Mutating an antibody Fv against a colicin immunity protein

The target was a colicin immunity protein from Enterobacterales: MSIKLIDLTKKLVLSQISASDFEIQFFSLWREESNSGLLSKDSKEISECLYVIFDLAERFTPDTERSDIEIDEITLKKEAKLALEKFKFI

The starting binder was an antibody Fv: VH: EVQLVQSGAEVKKPGASVKVSCKASGYTSTSQRMHWVRQAPGQGLEWIGYIIPLLSAATYARKFQGRVTMTADTSTSTVYMELSSLRSEDTAVYYCARLVQIGGNYRSYWGQGTLVTVSS VL: DVQVTQSPSSLSASVGDRVTITCRSSQSLLNSIKLNRLSWYLHKPGKAPQLLIYEVSNRASGVPDRFSGSGSGTDFTLTISSLQPEDFATYYCQQDDPVIWTFGQGTKVEIK

Here is the predicted structure of the unmutated complex.
Amino acid sequence: MSIKLIDLTKKLVLSQISASDFEIQFFSLWREESNSGLLSKDSKEISECLYVIFDLAERFTPDTERSDIEIDEITLKKEAKLALEKFKFI
Amino acid sequence: EVQLVQSGAEVKKPGASVKVSCKASGYTSTSQRMHWVRQAPGQGLEWIGYIIPLLSAATYARKFQGRVTMTADTSTSTVYMELSSLRSEDTAVYYCARLVQIGGNYRSYWGQGTLVTVSS
Amino acid sequence: DVQVTQSPSSLSASVGDRVTITCRSSQSLLNSIKLNRLSWYLHKPGKAPQLLIYEVSNRASGVPDRFSGSGSGTDFTLTISSLQPEDFATYYCQQDDPVIWTFGQGTKVEIK
């Protein structure tokens, strides 16, 4: 169940993992759940929230030189928190 | 399940703006990226950018930065792409597109295309 | 910025032929962290593009077995094992370099 992806995002927001560790774990878990078909079993609320988180994770870079569309850890955590709140997961 | 229906063809003069709409039917997602892609006559596909309707957040290709604005009306499931300061080389078919991964497999949904003609 | 180059620009083939189209990215897709999405599209005049292959080698829903994708790093291939009449079209590879869509210039497959 993709609730694990939501829970991982909560850890990021609570600073229980770094943004770099979040990135690694998020895409690894996403690939695993996609390949096993688990993403297909998500509720609409989970899926919609995860699309927002996925966009943020794709745009995140730990590098100090960023393009205009890339985001840093502060922005990632802030926007991820807003997404979790909007969808009522926190 | 999903259809993307775009507004009709437009003819514009150089220097004008055009605003193309893309309405999603049968699906209520506001969190998925909606992409815009164009194809000029005799040319390949060219990405313009995307919007996440729920956030009114858009990302634009560098070539279009400063000339393109994407907006959304989530109450009507409609996104808009506005291109300003039109030139003859902006003559193209403009597509909205969505690549969806919910449910395991990728599905690709494209609008029917909107011809924008820019001529003197 | 990523550049994606297809080869050939066009080809002529007969029904039943095996067709191979190549795609080269200016930057490696060996990003082990983010999803590396290399896709193939079919496009016919007057119609919207149709997704054939996603994530290098996965067929999209409803796409026939004769279409296959392969490759890694910077070099990718679309193969049509036995060309059918409905396969005469322009084919595009597309790299989703996590934020940006980049299309190749296209390969037109024409009937001989």

Binder residues carry HC or LC for the heavy or light chain, numbered sequentially along each, and residues without a prefix belong to the target. All structures and binding outcomes here came from computation on predicted complexes, and none was measured.

The site was mostly helical. HC Ser29, HC Thr30 and HC Ser31 hydrogen bonded to Glu48, while HC Arg33, LC Lys34 and LC Arg37 formed salt bridges among Glu23, Asp55 and Glu58. The light chain also covered nonpolar surface at Ile24, Phe27, Phe54 and Ile69. Each trial was built on the best design so far, called the template.

In trial 1, HC Tyr50Phe + HC Leu54Arg greatly reduced predicted affinity. HC Tyr50 had hydrogen bonded to Asp55, and HC Leu54 had rested against Lys86 and Phe87. The variant could not be placed reliably, so the missing hydroxyl and a positive charge beside Lys86 were only possible causes.

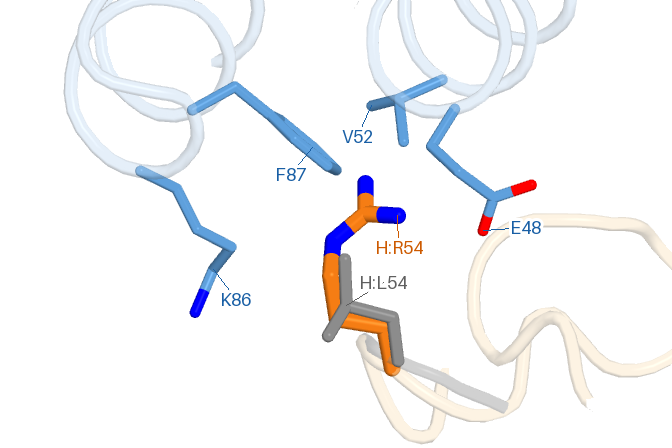
HC Leu54Arg overlaid on the template pose near Glu48, Val52, Lys86 and Phe87, with the old side chain gray, the new one orange and target residues blue. Here and below, any dashes link polar atoms that lie close in one sampled model; a bond that most other predictions lack is treated as absent in the text.

With HC Leu54Asp + LC Ser32Tyr in place in trial 2, predicted binding fell sharply. The aspartate only grazed Lys86 despite their opposite charges, and the Phe87 contact was gone. LC Ser32 had brushed Arg31, while the tyrosine found no stable partner. Lost nonpolar packing at HC 54 may have contributed.

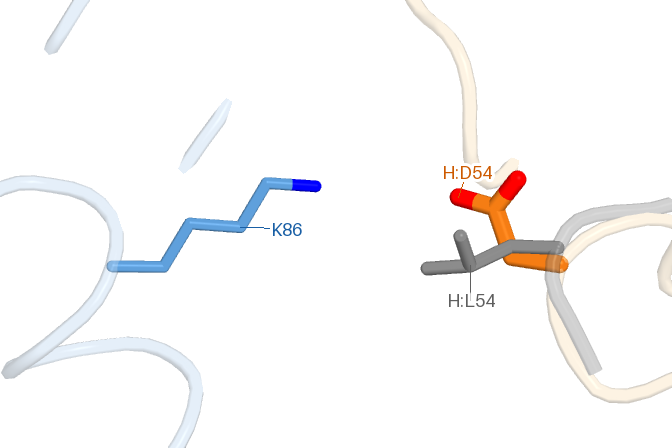
HC Leu54Asp beside Lys86, with the template overlaid on the new pose.

Trial 3 evaluated HC Leu54Val + HC Ile102Met, and the prediction was favorable. Valine kept the contact with Lys86 but gave up Phe87, and neither residue at HC 102 touched the target consistently. The contacts did not explain the gain. Both mutations entered the template.

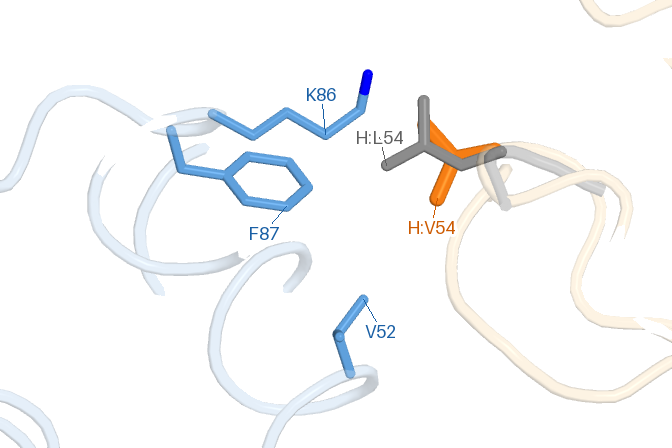
HC Leu54Val with Val52, Lys86 and Phe87.

The binder bearing HC Gln32Val + LC Val99Asn, in trial 4, was predicted to engage the target far less tightly than the template. HC Gln32 had lain against Tyr51 and hydrogen bonded to it, and LC Val99 had contacted Glu58, Arg59 and Ile69. No dependable complex emerged, though a valine side chain cannot make that bond and polar asparagine may have suited Ile69 poorly.

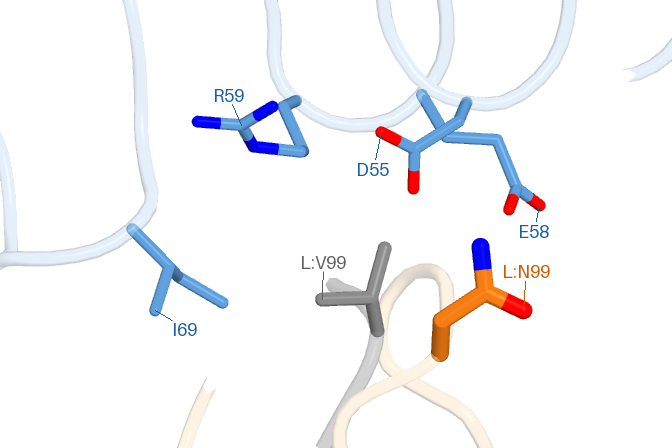
LC Val99Asn overlaid on the template pose near Asp55, Glu58, Arg59 and Ile69.

When the binder took on HC Ser31Ala + HC Gln101Leu in trial 5, its modelled engagement was severely impaired. HC Ser31 had hydrogen bonded to the side chain and backbone of Glu48 and touched Tyr51, whereas alanine merely sat against Glu48. HC 101 traded a marginal contact with Trp30 for packing against Ser34, and HC Val54 left Lys86. The broken Glu48 network was a plausible cause.

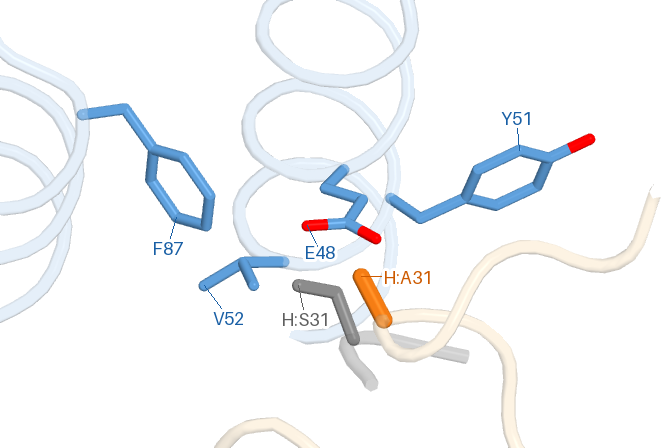
HC Ser31Ala with Glu48, Tyr51, Val52 and Phe87.

In trial 6, the model indicated that LC Ile33Leu + LC Val99Tyr greatly weakened the interface. LC Ile33 had fitted against Glu23 and Ile24, its backbone bonded to Arg31, and LC Val99 had met Glu58, Arg59 and Ile69. Altered branching or the bulky ring may have spoiled the fit, but the variant's placement was too uncertain to tell.

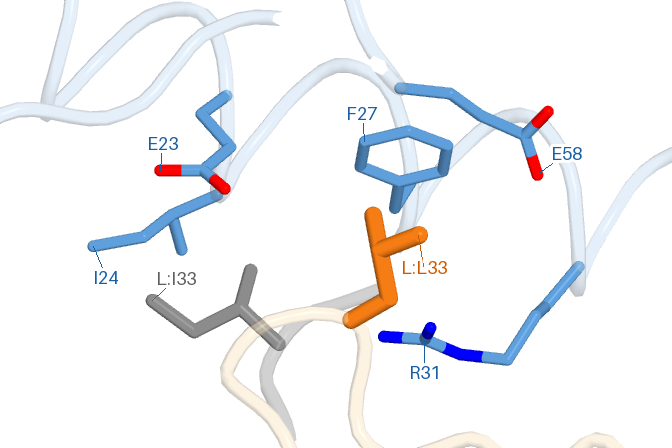
LC Ile33Leu overlaid on the template pose near Glu23, Ile24, Phe27 and Arg31.

In trial 7, HC Tyr50Asn + LC Leu35Phe enhanced predicted affinity. In the template, LC Leu35 had touched Arg31 and Phe54. Phenylalanine also reached Phe27 and Trp30, suggesting that a broad ring filled this aromatic patch better, and HC Gln101 gained packing and a hydrogen bond with Trp30.

Meanwhile HC 50 lost its bond to Asp55, and HC Arg33 and HC Ile52 stopped packing against that residue. HC Arg33 also lost its salt bridge to Glu58 and came near the like-charged Arg59. The gains apparently outweighed these costs, though neither mutation was tested alone. Both joined the template.

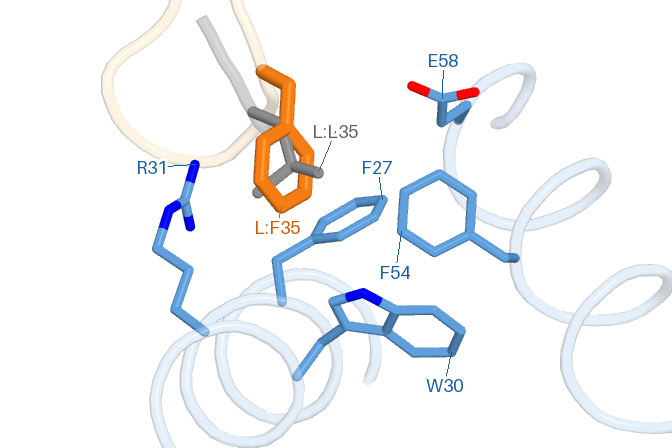
LC Leu35Phe with Phe27, Trp30, Arg31, Phe54 and Glu58.

With HC Thr30Ser + LC Lys34Arg in place in trial 8, predicted binding stayed about level. Serine kept the backbone bond from HC 30 to Glu48 but not the side-chain one. Arginine lost lysine's packing and its bond to Arg31, yet kept the Glu23 salt bridge and the bonds to the backbones of Glu58 and Phe60, which may have sufficed. The template was unchanged.

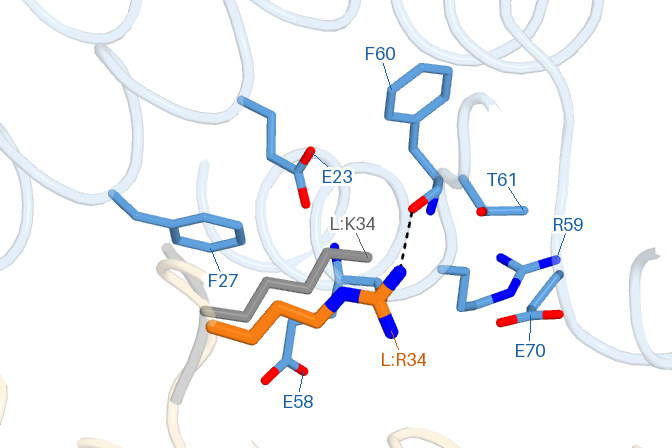
LC Lys34Arg with Glu23, Phe27, Glu58 and Phe60.

Trial 9 evaluated HC Gln32Glu + HC Gly104Val, and the prediction was strongly unfavorable. Glutamate stayed against Tyr51 and added a hydrogen bond to it. The backbone bond from HC Gly104 to Ser34 gave way to glancing contacts with Ser34, Asn35 and Gly37. HC Gln101 left Trp30 as HC Met102 settled on Leu39 and Tyr51. A rearranged loop or extra negative charge at an acidic site could have been responsible.

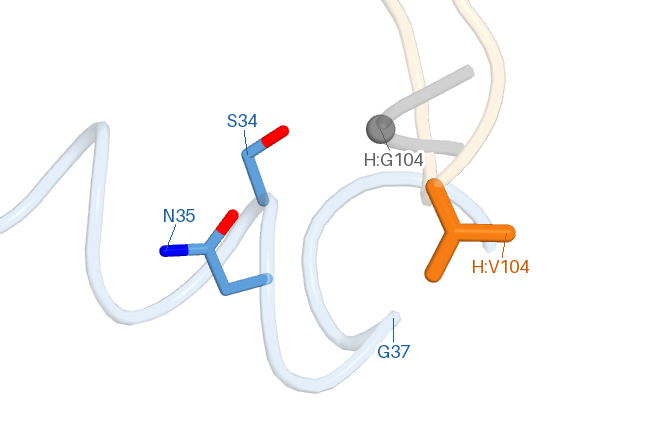
HC Gly104Val near Ser34, Asn35 and Gly37, with the template overlaid on the new pose.

The binder bearing HC Ser29Asn + HC Ile52Leu, in trial 10, was predicted to engage the target less tightly than the template. Asparagine lost serine's bond to Glu48 and only skimmed the surface, and HC Ser31 lost some of its bonding to Glu48 too. HC 52 hardly reached Asp55 in either form, so the disturbance around Glu48 seemed the likelier cause.

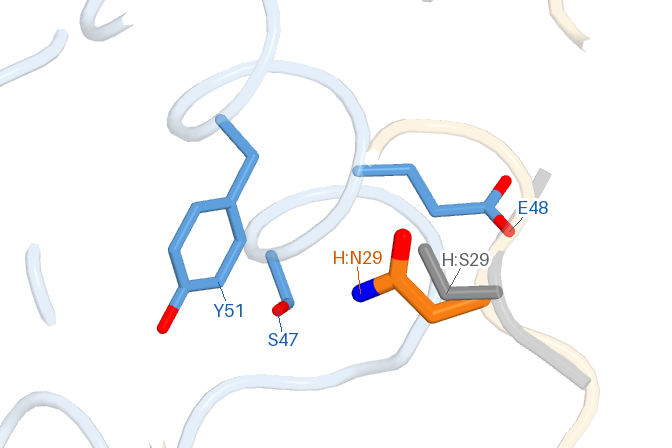
HC Ser29Asn with Ser47, Glu48 and Tyr51.

When the binder took on HC Ser31Ala + HC Gln32Glu in trial 11, its expected engagement was badly impaired. Alanine again touched Glu48 without serine's hydrogen bonds, and HC Ser29 lost its bond as well. A new bond from the glutamate to Tyr51 did not compensate. Removing a hydroxyl while adding an acid next door probably made this loop a poor host for Glu48.

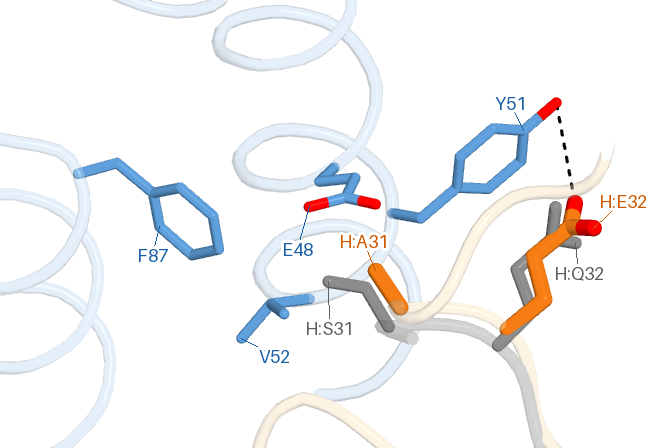
HC Ser31Ala + HC Gln32Glu with Glu48, Tyr51, Val52 and Phe87.

In trial 12, the model indicated that HC Ser31Ala + LC Lys34Arg weakened the interface. Alanine lost the hydroxyl's bonds but this time kept its backbone bond to Glu48, perhaps explaining a smaller drop than in trials 5 and 11. Arginine preserved the Glu23 salt bridge and had been tolerated in trial 8, which pointed toward the alanine without proving it responsible.

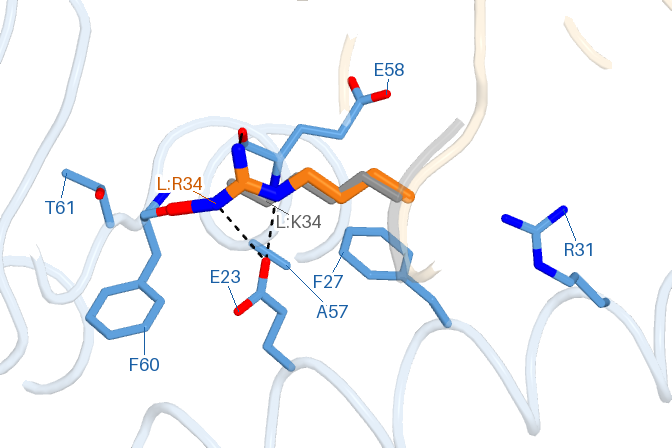
LC Lys34Arg with Glu23, Phe27, Arg31 and Phe60.

In trial 13, HC Val54Trp + LC Ile33Asp greatly reduced predicted affinity. Tryptophan kept the Lys86 contact and added Val52, while HC Ser31 came away from Tyr51. Aspartate retained isoleucine's contacts with Ile24 and Arg31 but put a negative charge beside Glu23. Repulsion there, excess bulk at HC 54, or both could have accounted for the loss.

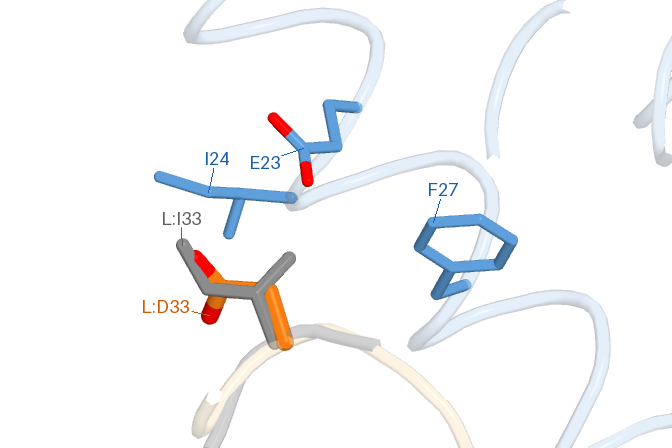
LC Ile33Asp with Glu23, Ile24 and Phe27.

With HC Leu55Ile + HC Gly103Pro in place in trial 14, predicted binding fell steeply. HC 55 lost its faint contacts with Val52 and Lys86. Proline pressed against Ser34, Leu39 and Ser40, where glycine had only brushed the last two, but HC Gly104 lost its bond to Ser34 and HC Ser31 its contact with Tyr51. Constraining the loop may have cost more than the packing returned.

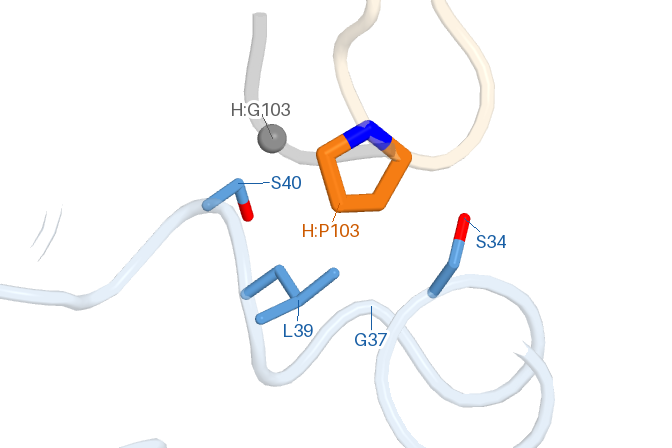
HC Gly103Pro with Ser34, Gly37, Leu39 and Ser40.

Trial 15 evaluated HC Gln32Gly + LC Phe35Leu, and the prediction was strongly unfavorable. Glycine removed the side chain that had lain on Tyr51, and leucine removed the ring among Phe27, Trp30, Arg31 and Phe54. No trustworthy binding geometry was found, so a loss of packing at both places remained an inference.

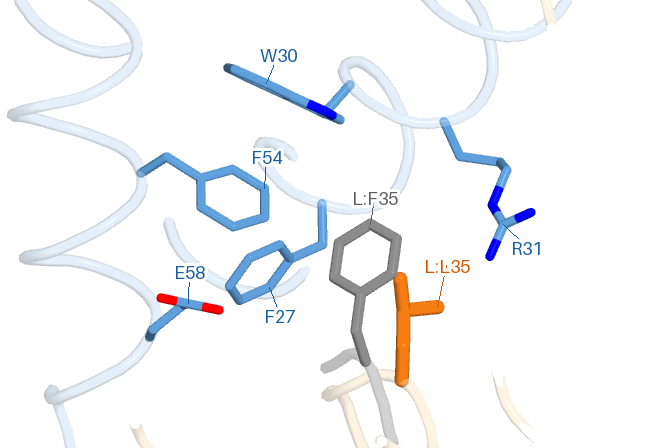
LC Phe35Leu overlaid on the template pose near Phe27, Trp30, Arg31 and Phe54.

The best design came from trial 7 and carried HC Tyr50Asn + HC Leu54Val + HC Ile102Met + LC Leu35Phe. Its interface was modelled with confidence, and it was predicted to bind far better than the starting Fv.

Its sequence was: VH: EVQLVQSGAEVKKPGASVKVSCKASGYTSTSQRMHWVRQAPGQGLEWIGNIIPVLSAATYARKFQGRVTMTADTSTSTVYMELSSLRSEDTAVYYCARLVQMGGNYRSYWGQGTLVTVSS VL: DVQVTQSPSSLSASVGDRVTITCRSSQSLLNSIKFNRLSWYLHKPGKAPQLLIYEVSNRASGVPDRFSGSGSGTDFTLTISSLQPEDFATYYCQQDDPVIWTFGQGTKVEIK

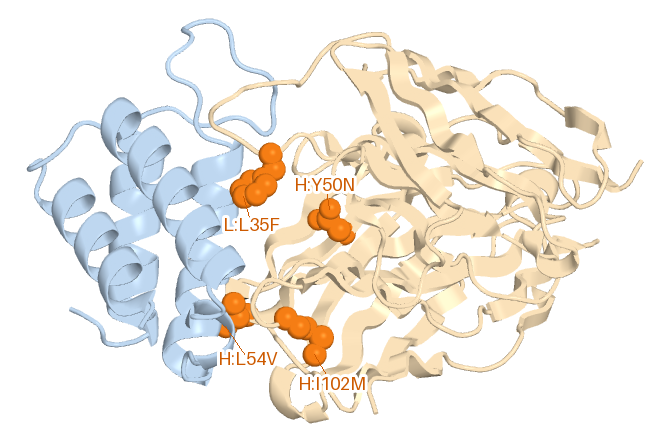
The whole final complex, with the target pale blue, the binder pale orange and side chains that differ from the start as orange spheres.

On the heavy chain, the predictions favored small hydroxyl side chains at HC 29 to 31 around Glu48, glutamine at HC 32 against Tyr51, and a compact nonpolar residue at HC 54 beside Lys86. They also favored keeping HC Gln101 on Trp30 and glycines at HC 103 and 104 near Ser34. On the light chain, they favored an aromatic ring at LC 35 among Phe27, Trp30 and Phe54, isoleucine at LC 33 on Ile24, valine at LC 99 on Ile69, and lysine or arginine at LC 34 for Glu23. HC Arg33 and LC Arg37 paired with Asp55 and Glu58 but were never varied.

The predictions went against new acids near Glu23 or Glu48, alanine at HC 31, charged or very large residues at HC 54, and stiffer replacements for the two glycines, even where these added contacts. Because all mutations came in pairs, each preference for a single position remained an inference.